The target was a GNAT superfamily N-acetyltransferase from Alphaproteobacteria, or possibly one domain of it: MFDSLPPFPAPAAAPPARPPAGLTLRPASPADLPFFAQIHAETRAADIAPLPWPAAQKLAFLQEQFRLQHLHYVRAFAGADFWALGHAKRGALGRLYLDRSGPEWRIIDVLLASGAQGSGTGTALLRWIQAQAGKAGAKGVALSVETGNPRARALYHRLGFVDRVSLTGTHHAMFWRP

The starting design was a 63-residue minibinder: MRKLTKYEKYVQMGIFHPKYMEARKQGFTVDEIIEVLEQMVKDNPDLSQESLEMYLDLLFSFD

The predicted pose of the binder on its target:
Amino acid sequence: MFDSLPPFPAPAAAPPARPPAGLTLRPASPADLPFFAQIHAETRAADIAPLPWPAAQKLAFLQEQFRLQHLHYVRAFAGADFWALGHAKRGALGRLYLDRSGPEWRIIDVLLASGAQGSGTGTALLRWIQAQAGKAGAKGVALSVETGNPRARALYHRLGFVDRVSLTGTHHAMFWRP
Amino acid sequence: MRKLTKYEKYVQMGIFHPKYMEARKQGFTVDEIIEVLEQMVKDNPDLSQESLEMYLDLLFSFD
Repeated sequence: MFDSLPPFPAPAAAPPARPPAGLTLRPASPADLPFFAQIHAETRAADIAPLPWPAAQKLAFLQEQFRLQHLHYVRAFAGADFWALGHAKRGALGRLYLDRSGPEWRIIDVLLASGAQGSGTGTALLRWIQAQAGKAGAKGVALSVETGNPRARALYHRLGFVDRVSLTGTHHAMFWRP
Repeated sequence: MRKLTKYEKYVQMGIFHPKYMEARKQGFTVDEIIEVLEQMVKDNPDLSQESLEMYLDLLFSFD
């Protein structure tokens, strides 16, 4: 299924101090990819729902999009941390990909299962990342958010991220300074 | 194997398509992008040019 995908890079550094209460972070492995692909498909299904494609074609598209995303992430951010996100009682919740390899940290991706959304998990994780960056003396935290995702952008604004000049037309570049 | 004809159509669509340029900036090689397009054609032999453009536009819509 995902056997031909490149593996995750070896962890660049030890995980940071304890994540928010109840949450766990561990290095992602190939065994996590089917679950991440499922969440990806559930999250992105609305983007292609109006398209006049059979359901099987929509699923195949979402699976291919996930494969290409994985290839991009592991090649472009080989020094980043690729974590599986879990909950002590509820089990697997999703993933956090975070690049701490430079003076400016980057949130590459935060992907949460639908059951974890709306519970404050994303907000708690983002605030924890901001706190860790401050403790580490990072210049700040960067991210990109799709122009079609105003809810995520609004959340980032509430957390103190500000817009920066974007190098692409498809994403807003955002930055938070400690 | 008429891949060259399909390839020429994809190159025309792909080279001038904004999402192709974004995929190249993301580190995908020309060969990798073409392989994805060829697989889409194989899996969807009746796909129109408009559908191929929509596919390309959406396929690389990630950070």

The site on the target combined a nonpolar loop, Pro50 to Trp53, with helical residues including Ile48, Phe61 and Leu68. Arg44, Gln57, Glu64, Gln65, Arg67 and His72 supplied charged and polar groups. All structures and binding outcomes described here were computed, not measured. Each design was made from, and compared with, the best so far, called the reference. Initially this was the starting design, which the model could not place reliably on the target.

The first design, with phenylalanine in place of Gln26 in helix 1 and glutamine in place of Glu32 in helix 2, was predicted to bind worse. Its placement remained uncertain, so contacts could not explain the loss.

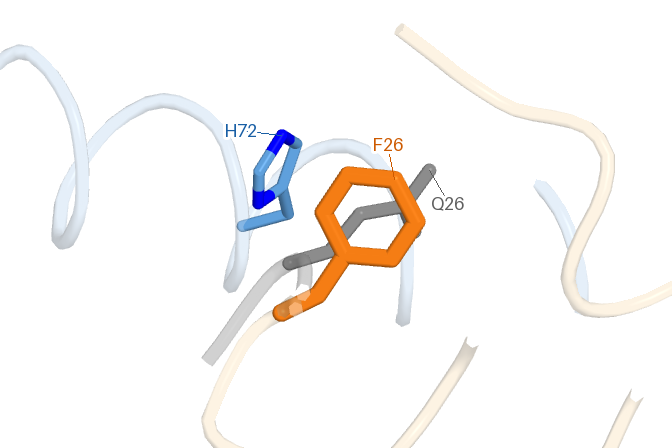
Phenylalanine (orange) in place of Gln26 (gray), with target His72 (blue). These views use one predicted model apiece and draw its polar contacts as dashes; only those that persist from model to model count as bonds in the text.

Isoleucine in place of the loop residue Phe28 also underperformed in silico. The side chain stayed hydrophobic but lost its ring, and no dependable binding mode emerged.

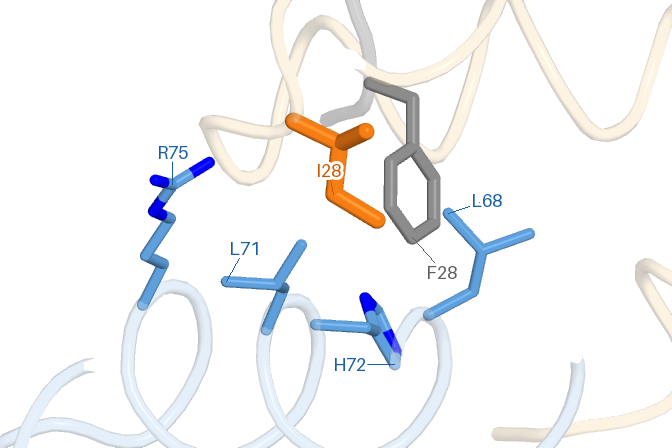
Isoleucine in place of Phe28, with target Leu68, Leu71, His72 and Arg75.

Glutamate in place of Gln26, together with phenylalanine in place of Tyr55 in helix 3, reduced predicted binding. Adding a charge and removing a hydroxyl left the interface undefined.

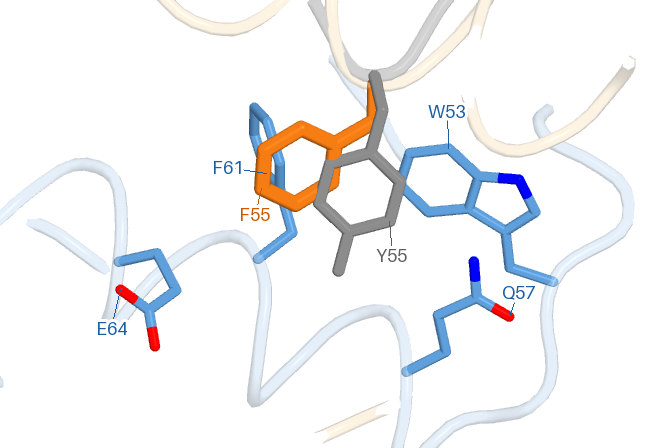
Phenylalanine in place of Tyr55, with target Trp53, Gln57, Phe61 and Glu64.

A design with isoleucine in place of Lys25, threonine in place of Phe28 and tyrosine in place of Ser51 was less likely to bind, by the model. These substitutions, spanning helix 1, a loop and helix 3, yielded no trustworthy contacts to interpret.

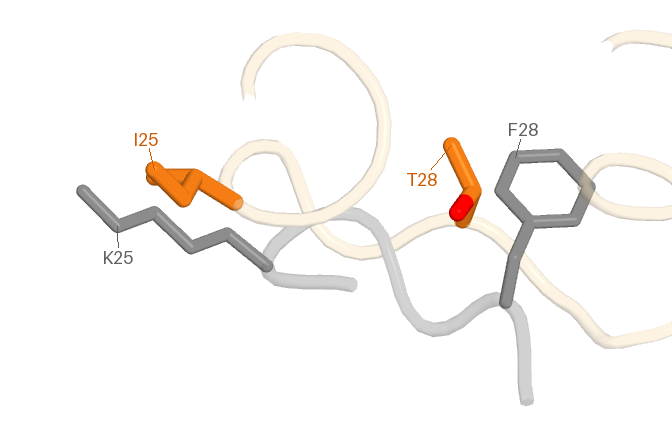
Threonine in place of Phe28 and isoleucine in place of Lys25, with the old binder superimposed on the new pose.

Histidine in place of Tyr10, phenylalanine in place of His17 and phenylalanine in place of Leu58 greatly improved predicted binding. The binder now adopted a defined pose. From helix 1, His10 lay against target Leu51 and Pro52 and made a backbone hydrogen bond to Trp53, while Phe17 met target Ala60, Phe61 and Glu64. From helix 3, Phe58 nestled against target Asp47, Ile48, Leu51 and Phe61, with a backbone hydrogen bond to Gln65. The new phenyl rings plausibly anchored both helices around target Phe61, although no substitution was tested alone. This design became the reference.

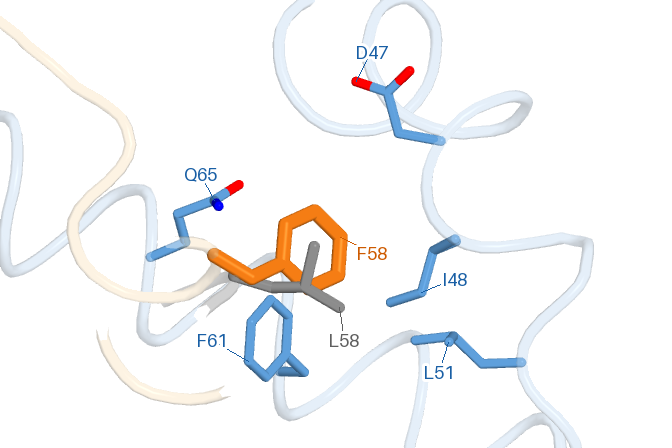
Phenylalanine in place of Leu58, with target Asp47, Ile48, Leu51, Phe61 and Gln65.

Serine in place of Phe17, histidine in place of Arg24 in helix 1 and leucine in place of Phe58 were together predicted to be strongly deleterious. The defined pose vanished. Both rings beside target Phe61 were gone, as was the salt bridge from Arg24 to target Glu64, and any of these losses could have contributed.

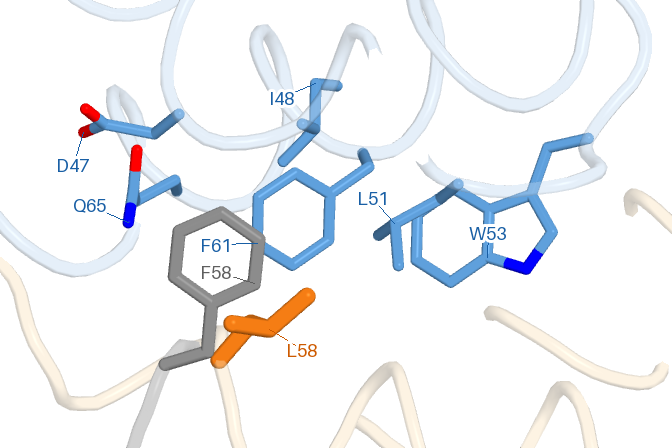
Leucine in place of Phe58, with target Asp47, Ile48, Leu51, Trp53, Phe61 and Gln65.

With leucine in place of the C-terminal Asp63, the binder was predicted to bind better. Aspartate had made a hydrogen bond to target Ser144 and a backbone hydrogen bond to target His72; leucine instead rested against that histidine. Binder Met13 gained contact with target Leu51, and binder Phe62 with target Gln65, while some other contacts lapsed. Nonpolar packing apparently suited this position better than a carboxylate, which is costly to strip of water. Leu63 was carried forward.

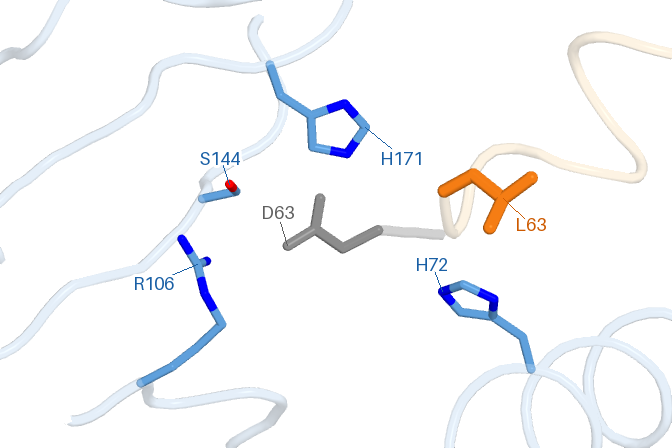
Leucine in place of Asp63, with target His72, Arg106, Ser144 and His171.

Asparagine in place of Gln12 in helix 1 sharply reduced predicted binding. Neither residue touched the target consistently, so direct contacts did not explain the result. The newly gained Met13 and Phe62 contacts gave way to others, and asparagine's lower helix propensity may have played a part.

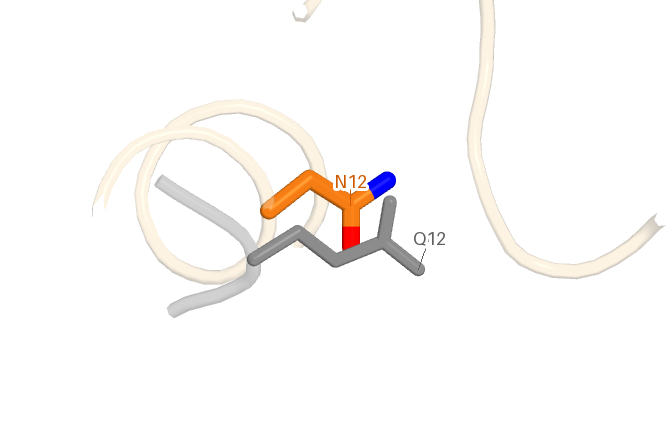
Asparagine in place of Gln12.

Tyrosine in place of Arg24 underperformed the reference in silico. The salt bridge to target Glu64 was exchanged for packing against target Arg67, suggesting that a neutral ring could not repay the lost charge pairing.

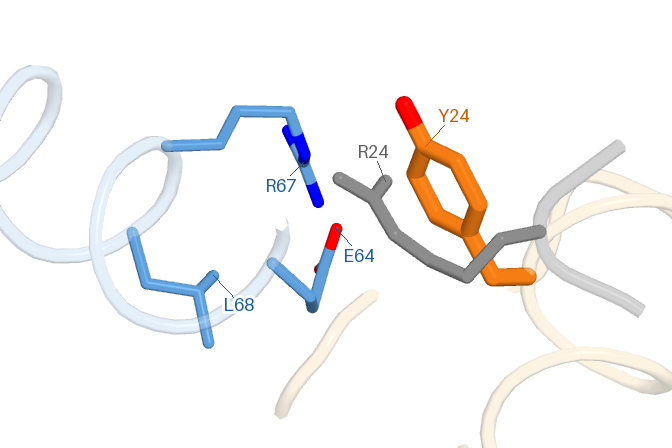
Tyrosine in place of Arg24, with target Glu64, Arg67 and Leu68.

Arginine in place of Phe17 made binding much less likely, by the model. Phenylalanine had covered target Gln57, Ala60 and Phe61, whereas arginine found no lasting partner. The binder shifted, and its Tyr7 and His10 lost their packing against the target loop. This largely nonpolar patch seemed unable to accommodate a flexible, charged side chain.

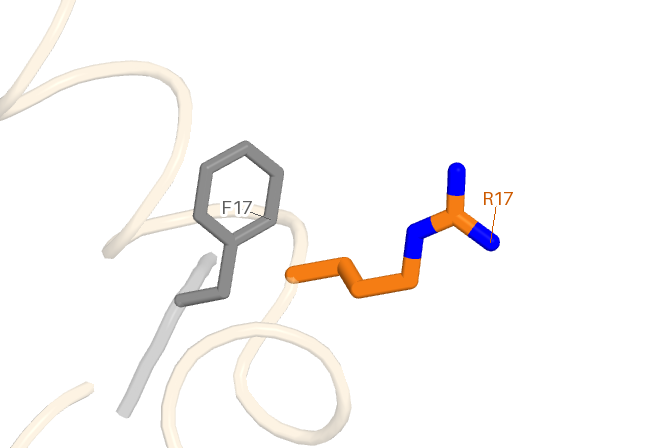
Arginine in place of Phe17, with the old binder superimposed on the new pose.

Leucine in place of Lys6 in helix 1, combined with phenylalanine in place of Tyr55, was predicted to be beneficial. Position 6 had no persistent target contact before or after, and either ring at position 55 lay against target Phe61. Binder Phe17, however, now reached target Trp53. Removing the hydroxyl may have favored this aromatic cluster, but Leu6 could also have helped. Phe55 had earlier appeared in a losing design, with a different companion substitution and no defined interface. Both Leu6 and Phe55 entered the reference.

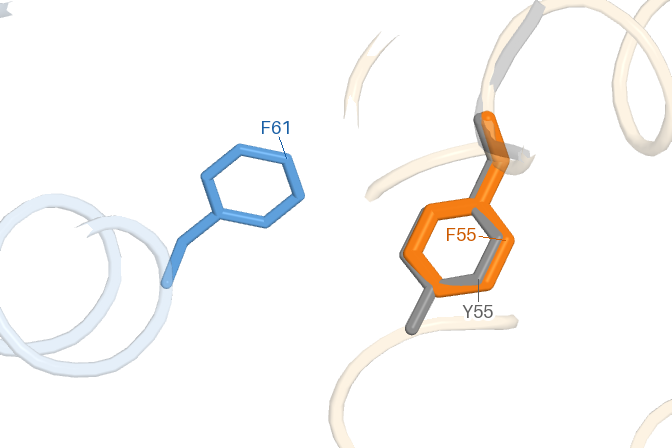
Phenylalanine in place of Tyr55, with target Phe61.

The design with tryptophan in place of Phe55 was predicted to bind worse. The larger ring kept target Phe61 and added Trp53, but binder Phe17 lost target Trp53 and binder Met13 lost target Leu51. The extra bulk probably disturbed neighboring packing.

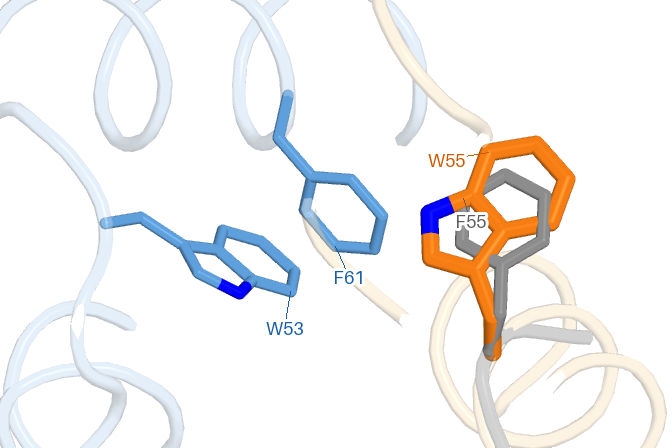
Tryptophan in place of Phe55, with target Trp53 and Phe61.

Threonine in place of Phe17 and tyrosine in place of Arg24 greatly reduced predicted binding. Neither new residue engaged the target steadily, so the packing around target Trp53 and Phe61 disappeared along with the salt bridge to Glu64, and the binder moved. Tyr24 alone had cost less in an earlier reference, which suggested that losing Phe17 deepened the decline.

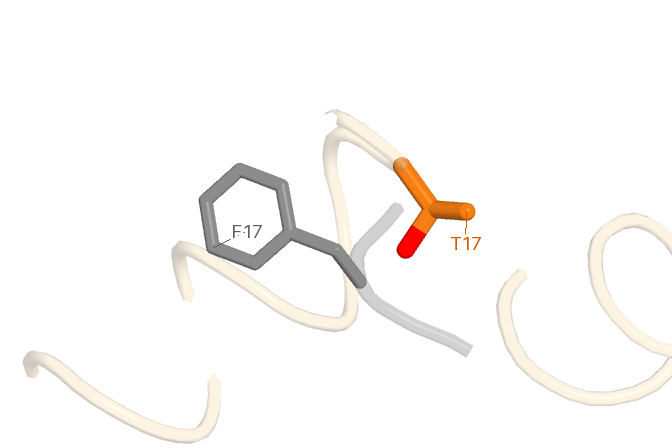
Threonine in place of Phe17, with the old binder superimposed on the new pose.

With valine in place of Arg24, threonine in place of Leu59 and histidine in place of Phe62, the binder underperformed severely in silico. It could no longer be placed with confidence. Leu59, in helix 3, had contacted target Phe61 and Leu68, and Phe62, in the terminal loop, had lain across target Gln65, Leu68, Gln69 and His72. Making both more polar while removing the salt bridge probably withdrew too much support.

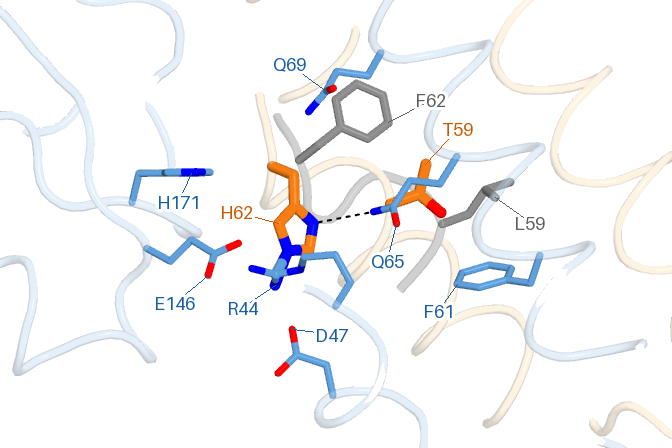
Histidine in place of Phe62 and threonine in place of Leu59, with target Arg44, Asp47, Phe61, Gln65, Gln69, Glu146 and His171.

Phenylalanine in place of Met13, tyrosine in place of Pro18 and tyrosine in place of Arg24, all in helix 1, were predicted to be highly deleterious. Flexible Met13 had reached target Leu51 and Trp53, but phenylalanine retained only Trp53. Pro18 had merely grazed target Gln57, and Tyr18 held no contact. Tyr24 again traded the salt bridge for packing against target Arg67. The individual costs could not be separated.

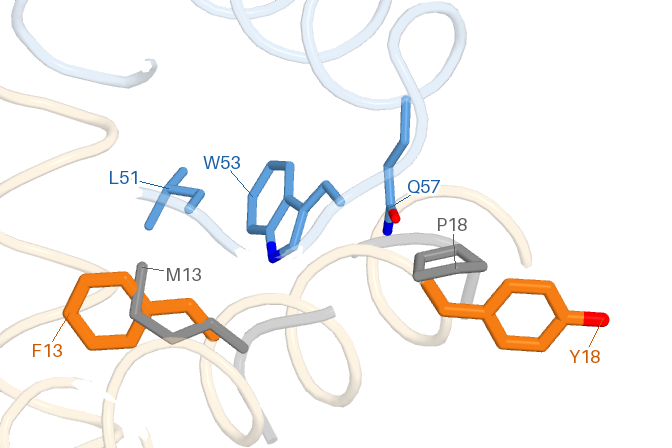
Phenylalanine in place of Met13 and tyrosine in place of Pro18, with target Leu51, Trp53 and Gln57.

Lysine in place of Met21 in helix 1 and aspartate in place of Phe62 reduced predicted binding. Where methionine had leaned against target Glu64, lysine formed a salt bridge but approached the positive target Arg67. Aspartate paired with target Arg44 and hydrogen-bonded to Gln69, yet sat near the negative target Glu146. Repulsion and the loss of the broad Phe62 packing plausibly outweighed the new salt bridges.

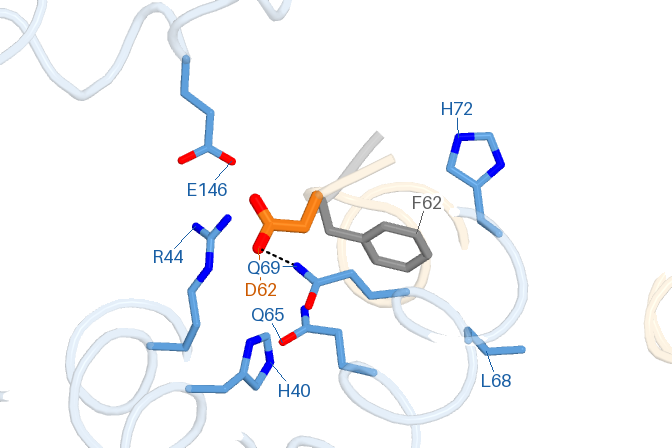
Aspartate in place of Phe62, with target Arg44, Gln65, Leu68, Gln69, His72 and Glu146.

The best design therefore carried Leu6, His10, Phe17, Phe55, Phe58 and Leu63. It had a confidently modelled interface and was predicted to bind far better than the starting design.

Its sequence was: MRKLTLYEKHVQMGIFFPKYMEARKQGFTVDEIIEVLEQMVKDNPDLSQESLEMFLDFLFSFL

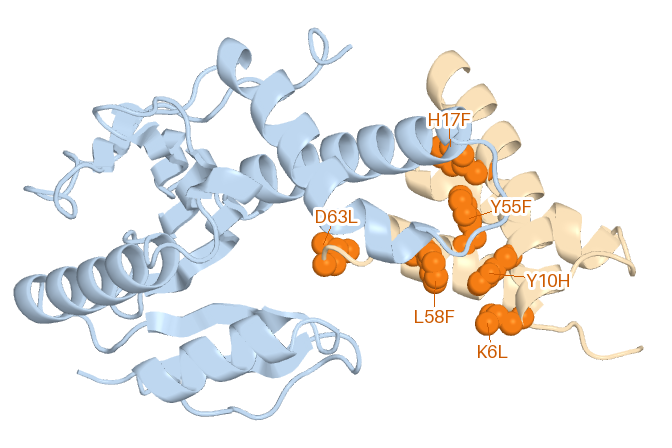
The final complex, with the target pale blue, the binder pale orange and the side chains that differ from the start as orange spheres.

The predictions favored a binder that surrounded target Phe61 with phenyl rings at positions 17, 55 and 58, with the clearest single-substitution evidence for Phe17. On one side, binder Tyr7, His10 and Met13 covered the target's nonpolar loop. On the other, hydrophobic Leu59, Phe60, Phe62 and Leu63 of the binder covered target Leu68 and His72, while arginine at position 24 complemented target Glu64. The predictions disfavored polar or charged residues at position 17, tryptophan at 55, asparagine at 12 and loss of Arg24. On the weaker evidence of combined substitutions, they also disfavored polar replacements at 59 and 62, and new charges placed beside like charges on the target.